# Mutating a minibinder against the ribonuclease P protein component

Target, the ribonuclease P protein component from Gammaproteobacteria: MLTPKNFSFVFDKAIPAVSNHITILARHNELETARLGITVPKKKVKNATDRNTIKRIIRESFRLRRHQLPNVDIIVIAKQGIGQLDNQEMVVQLEKLWRKLTNRCNQSAS

Starting minibinder, 86 residues: DEEEYIEELERKYRKEAENVARKYLIEEVGLKDDKKWKFKVGALPDPDNEAIGFAITVAVPSPKGPRRFHLVLKKGKGPVDVYFEV

The two are predicted to dock like this:
């Protein structure tokens, strides 16, 4: 999992993948695996239990896809409206974003 | 070409992005304006929505060392999409 210092690293030169409710930023790392950081802002999702559920869904989606991802440090950022999605809708959006991110990262690495 | 395009967007909109971030940190976060703030601006093109976003890092001097804020902005829409302090 990423630390706050790693968030700055990604932010400085990010490759984005964006939906209406989720922004994913990524940057190639020097490791042999992808790493995940998650931000669910309190202003966007006030209920702590809901924030924890959203983080869990994101972590599980990442875990299932991790071996197919490039070697990037990733920030997943929840945006306004994410709390209105049911869990299945969130998983579908995440899967689309993982594919988009992978395509963009692979082209950037070439 | 992509790198060159991104650099062009950053150059073109850097000042606007800095101004939006500065205003937000003063008005919504309550920071005191200062000439010593340092900005790093990166363009975030979004071909799916034809929108141009910006990732901004602001280093704010304080007695305990620099405080760092990260913001994501959308050009032309005004509001900060995301912010957090590291």
């Amino acid at each position: 999992m990423l630390t706050p210092k790693n968030f700055s690293f990604v932010f400085d030169k990010a490759i984005p993948a964006v939906s209406n409710h989720i922004t994913i930023l990524a940057r190639h790392n020097e490791l042999e695996t992808a790493r995940l950081g998650i931000t669910v802002p309190k202003k966007k999702v006030k209920n702590a239990t809901d924030r924890n559920t959203i983080k869990r869904i994101i972590r599980e989606s990442f875990r299932l896809r991790r071996h197919q991802l490039p070697n990037v440090d990733i920030i997943v950022i929840a945006k306004q409206g994410i709390g209105q999605l049911d869990n299945q809708e969130m998983v579908v959006q995440l899967e689309k974003l993982w594919r988009k991110l992978t395509n963009r990262c692979n082209q950037s690495a070439s | 070409d992509e790198e060159e395009y991104i650099e062009e967007l950053e150059r073109k909109y850097r000042k606007e992005a800095e101004n939006v971030a500065r205003k937000y940190l003063i008005e919504e976060v309550g920071l005191k304006d200062d000439k010593k703030w340092k900005f790093k601006v990166g363009a975030l093109p979004d071909p799916d929505n034809e929108a141009i976003g910006f990732a901004i890092t602001v280093a704010v001097p304080s007695p305990k060392g620099p405080r760092r804020f990260h913001l994501v902005l959308k050009k032309g829409k005004g509001p900060v999409d995301v912010y957090f302090e590291v």

The target site spans a helix bearing Pro4, Phe7, Ser8, Phe11 and Asp12, and strands bearing Pro16, Val18, Thr23, Leu25 and Ile77. Target Lys43, Lys79, Lys100 and Arg104 add positive charge. The binder meets this surface mainly with four strands.

All structures and outcomes here are computed predictions of binding, not measurements. Every mutation is in the binder, and each mutant is compared with the baseline, the best design so far.

## 1. Pro45→Phe + Asp46→Met + Phe84→Tyr

This mutant scores below the starting design and has no reliable pose. In strand 4, Phe84 lies against target Phe7 and Phe11, where an added hydroxyl may be costly to bury. The two strand 1 mutations replace residues that only graze the target, but could also contribute.

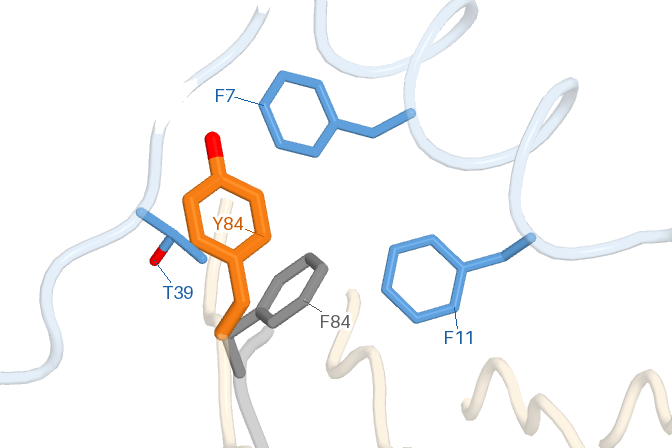
Phe84→Tyr beside target Phe7, Phe11 and Thr39, with the old side chain gray, the new one orange and target residues blue. Here and below, any dashes link polar atoms that lie close in one sampled model; only those that persist from model to model count as bonds in the text.

## 2. Asp81→Trp + Val86→Ile

The pair is computed to be unfavorable. Baseline Asp81 forms a salt bridge with target Lys79, and terminal Val86 rests on target Pro4. The mutant's placement is uncertain, but tryptophan cannot preserve the charge pair.

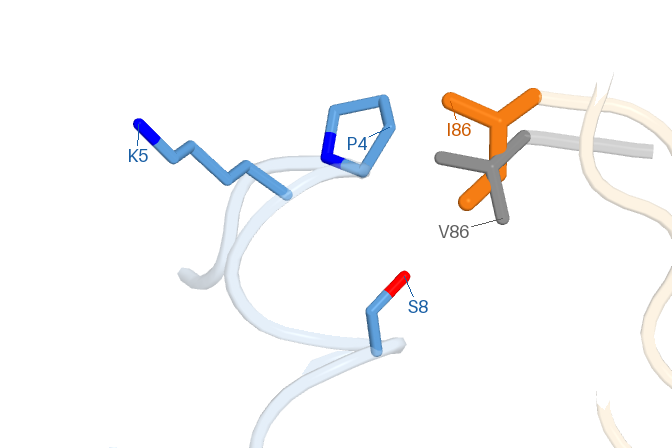
Val86→Ile, overlaid on the baseline pose, near target Pro4, Lys5 and Ser8.

## 3. Leu44→Phe

Phenylalanine scores below the baseline. Leu44 in strand 1 fits against target Pro16 and Leu25, whereas the mutant finds no dependable pose. The rigid ring may be hard to accommodate in this sequence background.

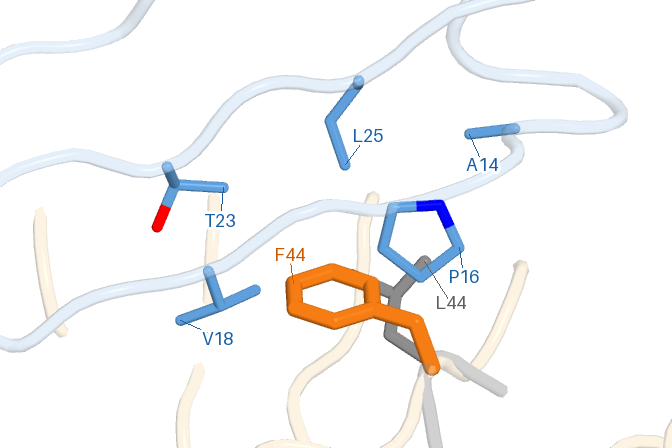
Leu44→Phe among target Ala14, Pro16, Val18, Thr23 and Leu25.

## 4. Gly42→Ser

This mutant scores far above the baseline and replaces it. Gly42 in strand 1 has no steady contact, while serine sits against target Asp12 and hydrogen-bonds to its backbone. The small hydroxyl plausibly anchors the strand. Binder Asp48 also gains a salt bridge to target Arg104.

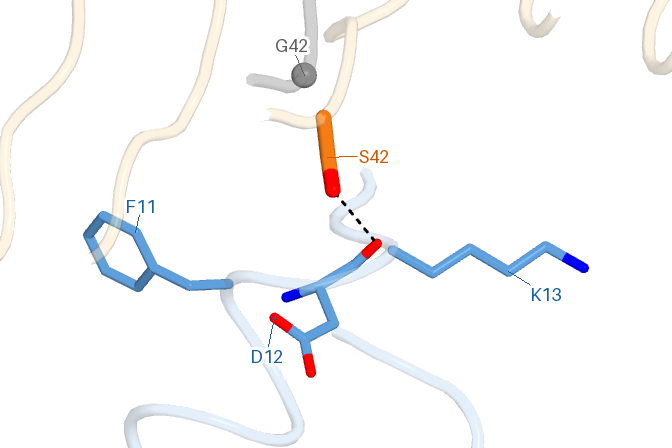
Gly42→Ser beside target Phe11, Asp12 and Lys13.

## 5. Val29→Thr + Ala55→Gln + Asp81→Phe

The combination is computed to be strongly unfavorable, with no trustworthy pose. Ala55 in strand 2 meets target Phe11, where glutamine may be too large, and Phe81 cannot form a salt bridge with target Lys79. Helical Val29 only brushes target Lys43. The three effects cannot be separated.

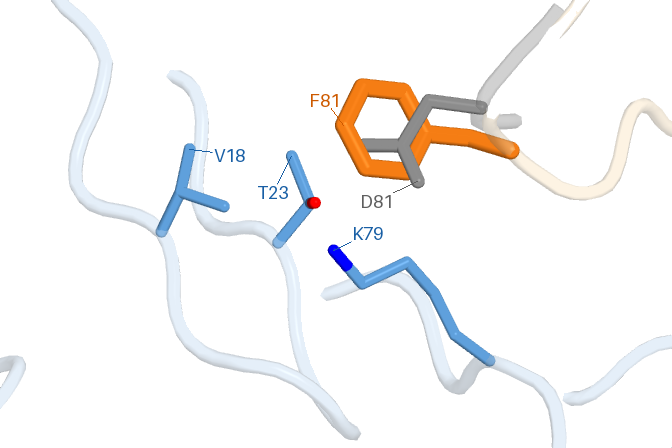
Asp81→Phe, overlaid on the baseline pose, near target Val18, Thr23 and Lys79.

## 6. Leu44→Phe + Pro45→Tyr + His70→Tyr

Together these score above the baseline, and all three carry forward. In strand 3, Tyr70 keeps histidine's packing against target Phe7, Ser8 and Phe11, adding hydrogen bonds to Ser8 and the Pro4 backbone. Position 44 trades target Ala14 and Leu25 for Pro16, which position 45 still only grazes.

Binder Asp48 gains packing and a backbone hydrogen bond at target Val18, while binder Asp46 loses its bridge to target Arg104. Tyr70 is a plausible contributor, though it is not tested alone.

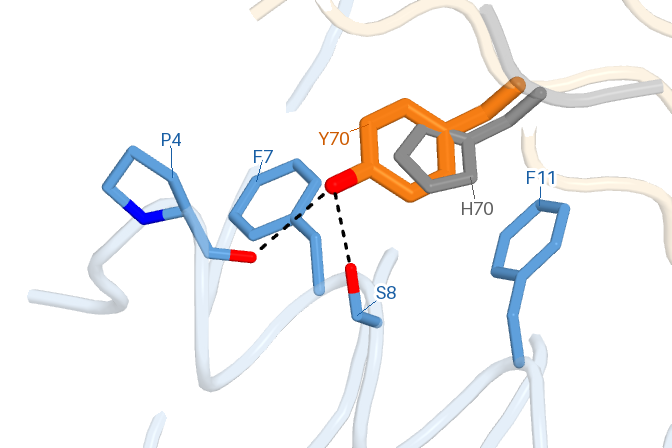
His70→Tyr beside target Pro4, Phe7, Ser8 and Phe11.

## 7. Phe44→Trp + Tyr70→Phe

This mutant scores below the baseline. Trp44 reaches target Val18 as well as Pro16, while binder Asp48 loses its hold on that valine. Phe70 retains the ring's packing but neither hydrogen bond. New contacts elsewhere, including binder Asp46 with target Arg104, apparently fail to compensate.

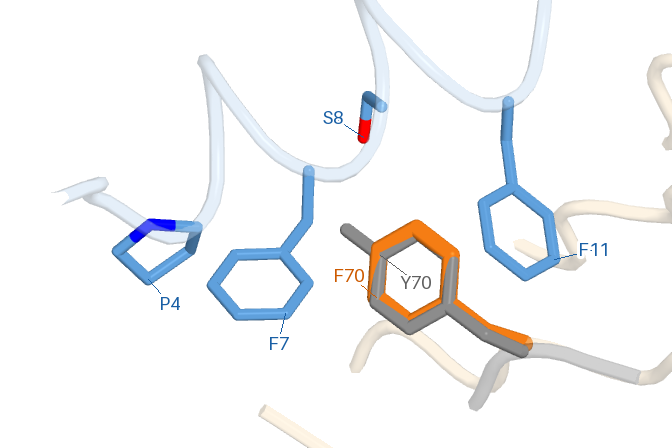
Tyr70→Phe beside target Pro4, Phe7, Ser8 and Phe11.

## 8. Trp37→Gly + Pro66→Ser + Tyr70→Leu

These mutations are computed to be very unfavorable. Leu70 still touches target Phe7 and Phe11 but gives up Ser8 and the Pro4 backbone. Positions 37 and 66 make no steady target contact before or after, though glycine and serine could loosen the binder's fold.

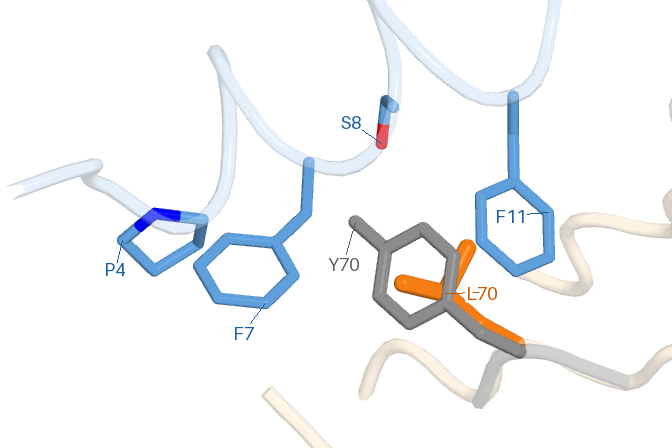
Tyr70→Leu beside target Pro4, Phe7, Ser8 and Phe11.

## 9. Asp46→Pro + Pro47→Asp + Ala55→Arg

The mutant scores far below the baseline. Position 46 stays marginal, loop residue Asp47 pairs with target Lys100 and Arg104, and Arg55 extends from target Phe11 to Asp12, Lys13 and the Ala14 backbone. However, binder Ser42 and Asp48 lose their hydrogen bonds to the target backbone. The added contacts may displace more valuable ones.

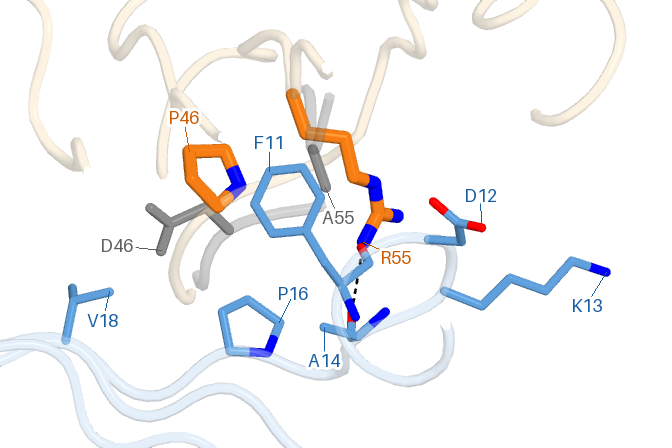
Ala55→Arg + Asp46→Pro near target Phe11, Asp12, Lys13, Ala14, Pro16 and Val18.

## 10. Lys40→Arg

Arginine scores about level with the baseline and is not kept. Both side chains bridge from strand 1 to target Asp12, suggesting that either positive group serves.

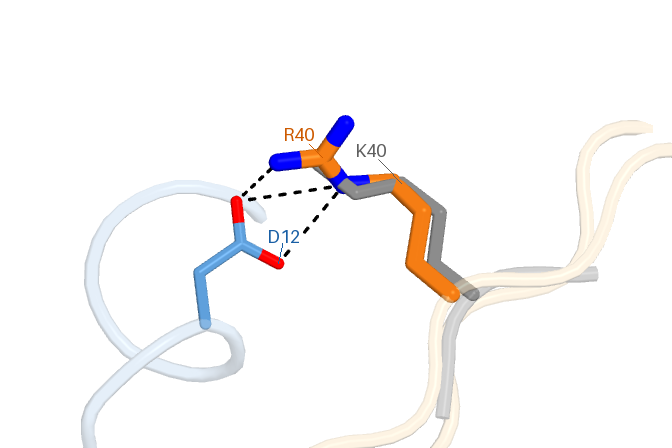
Lys40→Arg beside target Asp12.

## 11. Glu28→Arg + Phe44→Leu + Val82→Ala

This set is computed to be strongly unfavorable, and its placement is unresolved. Helical Glu28 pairs with target Lys43, which arginine would tend to repel. Alanine shortens the side chain lying against target Ile77 and Lys79, and Leu44 removes the ring at target Pro16. Any of these could contribute.

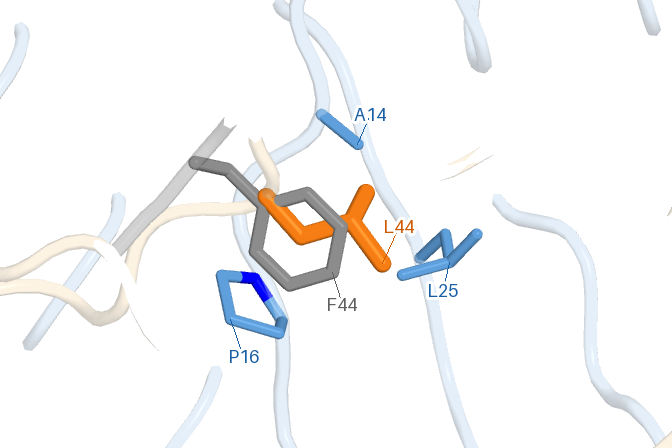
Phe44→Leu, overlaid on the baseline pose, near target Ala14, Pro16 and Leu25.

## 12. Pro47→Ile + Thr57→Ser + Tyr83→Phe

The trio scores far below the baseline. Pro47 rests against target Arg104, which isoleucine hardly reaches, and neighboring binder Asp48 loses target Val18. Proline may hold this loop in shape, although positions 57 and 83, with only glancing contacts before and after, could matter too.

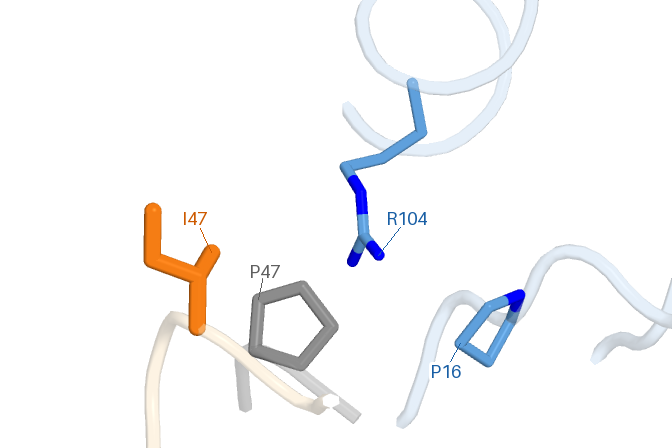
Pro47→Ile near target Pro16 and Arg104.

## 13. Lys40→Arg + Val82→Ile

The pair is computed to be favorable, giving a new baseline. Arg40 keeps the bridge to target Asp12. In strand 4, Ile82 retains target Ile77 and Lys79 and adds Thr23, although binder Asp81 loses its bridge to that lysine. Since Lys40→Arg alone is neutral, isoleucine's extra carbon probably supplies the gain by filling space.

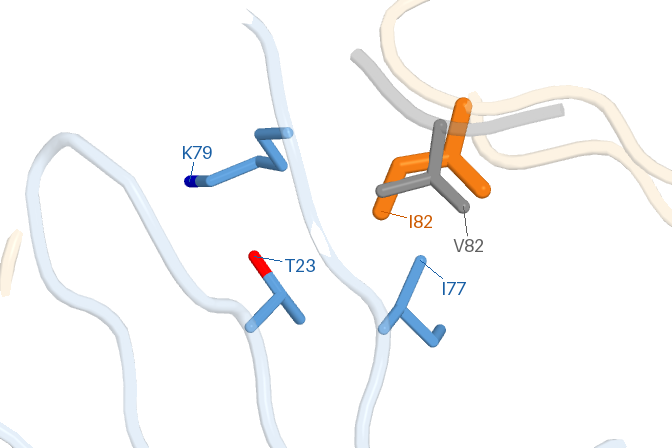
Val82→Ile among target Thr23, Ile77 and Lys79.

## 14. Arg68→Lys + Tyr70→Ala + Asp81→Asn

This mutant scores far below the baseline and cannot be placed reliably. Baseline Arg68 and Asp81 only skim target Ser8 and Lys79, respectively. Removing Tyr70's ring and hydroxyl from the target helix is the likeliest cause, though not an isolated one.

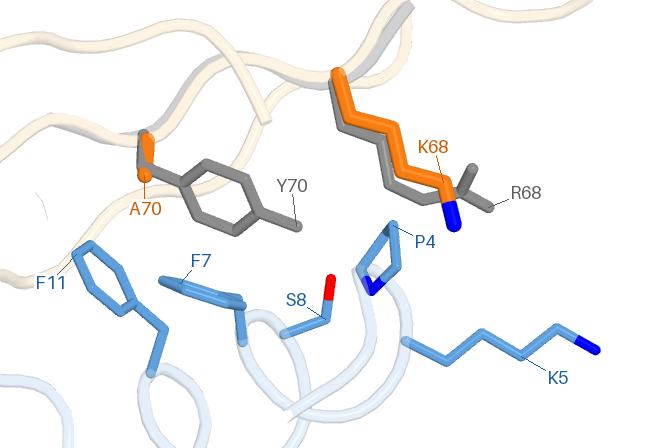
Tyr70→Ala + Arg68→Lys, overlaid on the baseline pose, near target Pro4, Lys5, Phe7, Ser8 and Phe11.

## 15. Ser42→Gln + Ala55→Gly + Leu71→Tyr

The combination is computed to be highly unfavorable, leaving no convincing pose. Glutamine may be too long for serine's place against target Asp12, and glycine removes the methyl that meets target Phe11. Leu71 scarcely touches that ring, so its replacement might act through the binder's fold.

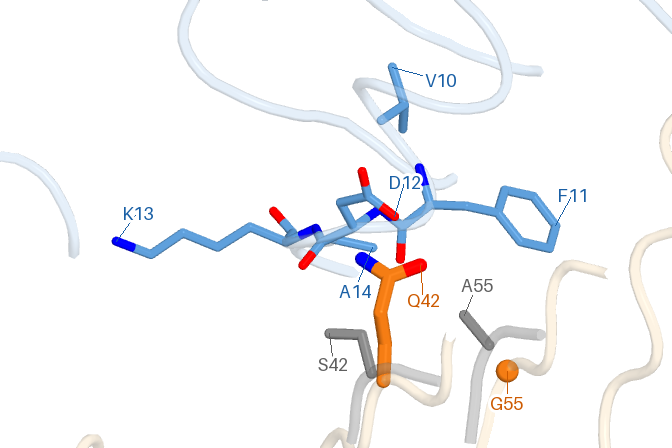
Ser42→Gln + Ala55→Gly, overlaid on the baseline pose, near target Phe11, Asp12, Lys13 and Ala14.

## 16. Ile6→Val + Ala51→Ser + Gly78→Leu

This mutant scores above the baseline and is kept. The positions lie in helix 1, strand 2 and a loop, respectively, and none steadily contacts the target before or after. Binder Arg40 gains packing against target Asp12, but the contacts do not clearly explain the improvement.

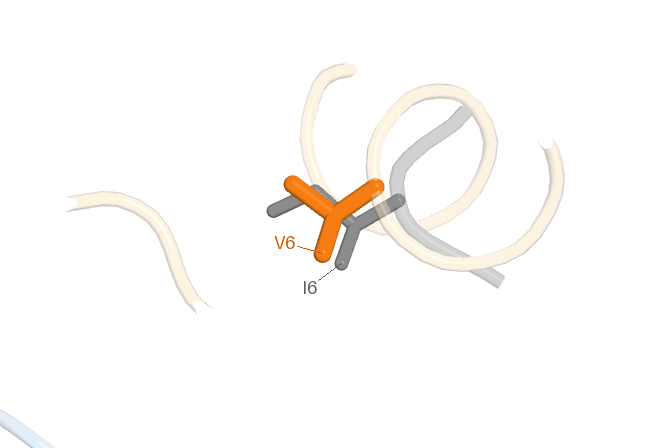
Ile6→Val, with no target residue close enough to draw.

## The final design and what the target wants

Mutant 16 is the overall best, scoring far above the start with a confidently predicted interface: DEEEYVEELERKYRKEAENVARKYLIEEVGLKDDKKWKFRVSAFYDPDNESIGFAITVAVPSPKGPRRFYLVLKKGKLPVDIYFEV

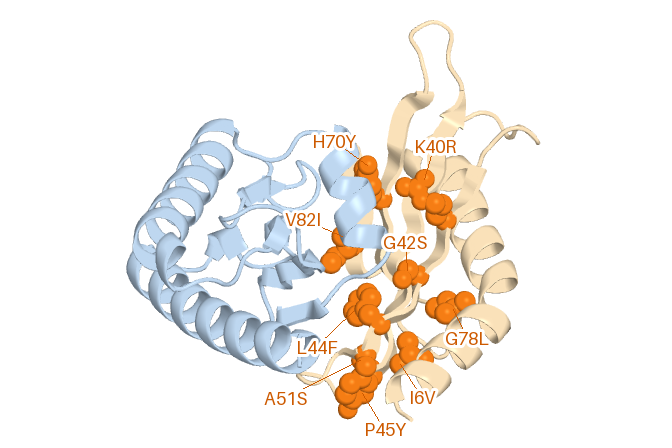
The final complex, with the target pale blue, the binder pale orange and side chains that differ from the start as orange spheres.

The predictions favor a nonpolar patch of binder Ala55, Val72 and Phe84 over target Phe11, beside a tyrosine at 70 that both packs and hydrogen-bonds. At target Asp12, they favor a small hydrogen-bonding serine at binder position 42, the clearest single gain, with either lysine or arginine at 40.

Along the target's strands, the favored design sets Ile82 against target Thr23, Ile77 and Lys79. Its Phe44 covers target Pro16, though that ring scores well only alongside other mutations. The binder's Pro47 and Asp48 present an acidic loop to target Val18, Lys100 and Arg104.

Judging mostly from combined mutations, the predictions disfavor replacing Ala55, lengthening Ser42, shrinking position 82 or stripping Tyr70 of its hydroxyl or ring. They also argue against adding salt bridges at the expense of hydrogen bonds to the target backbone.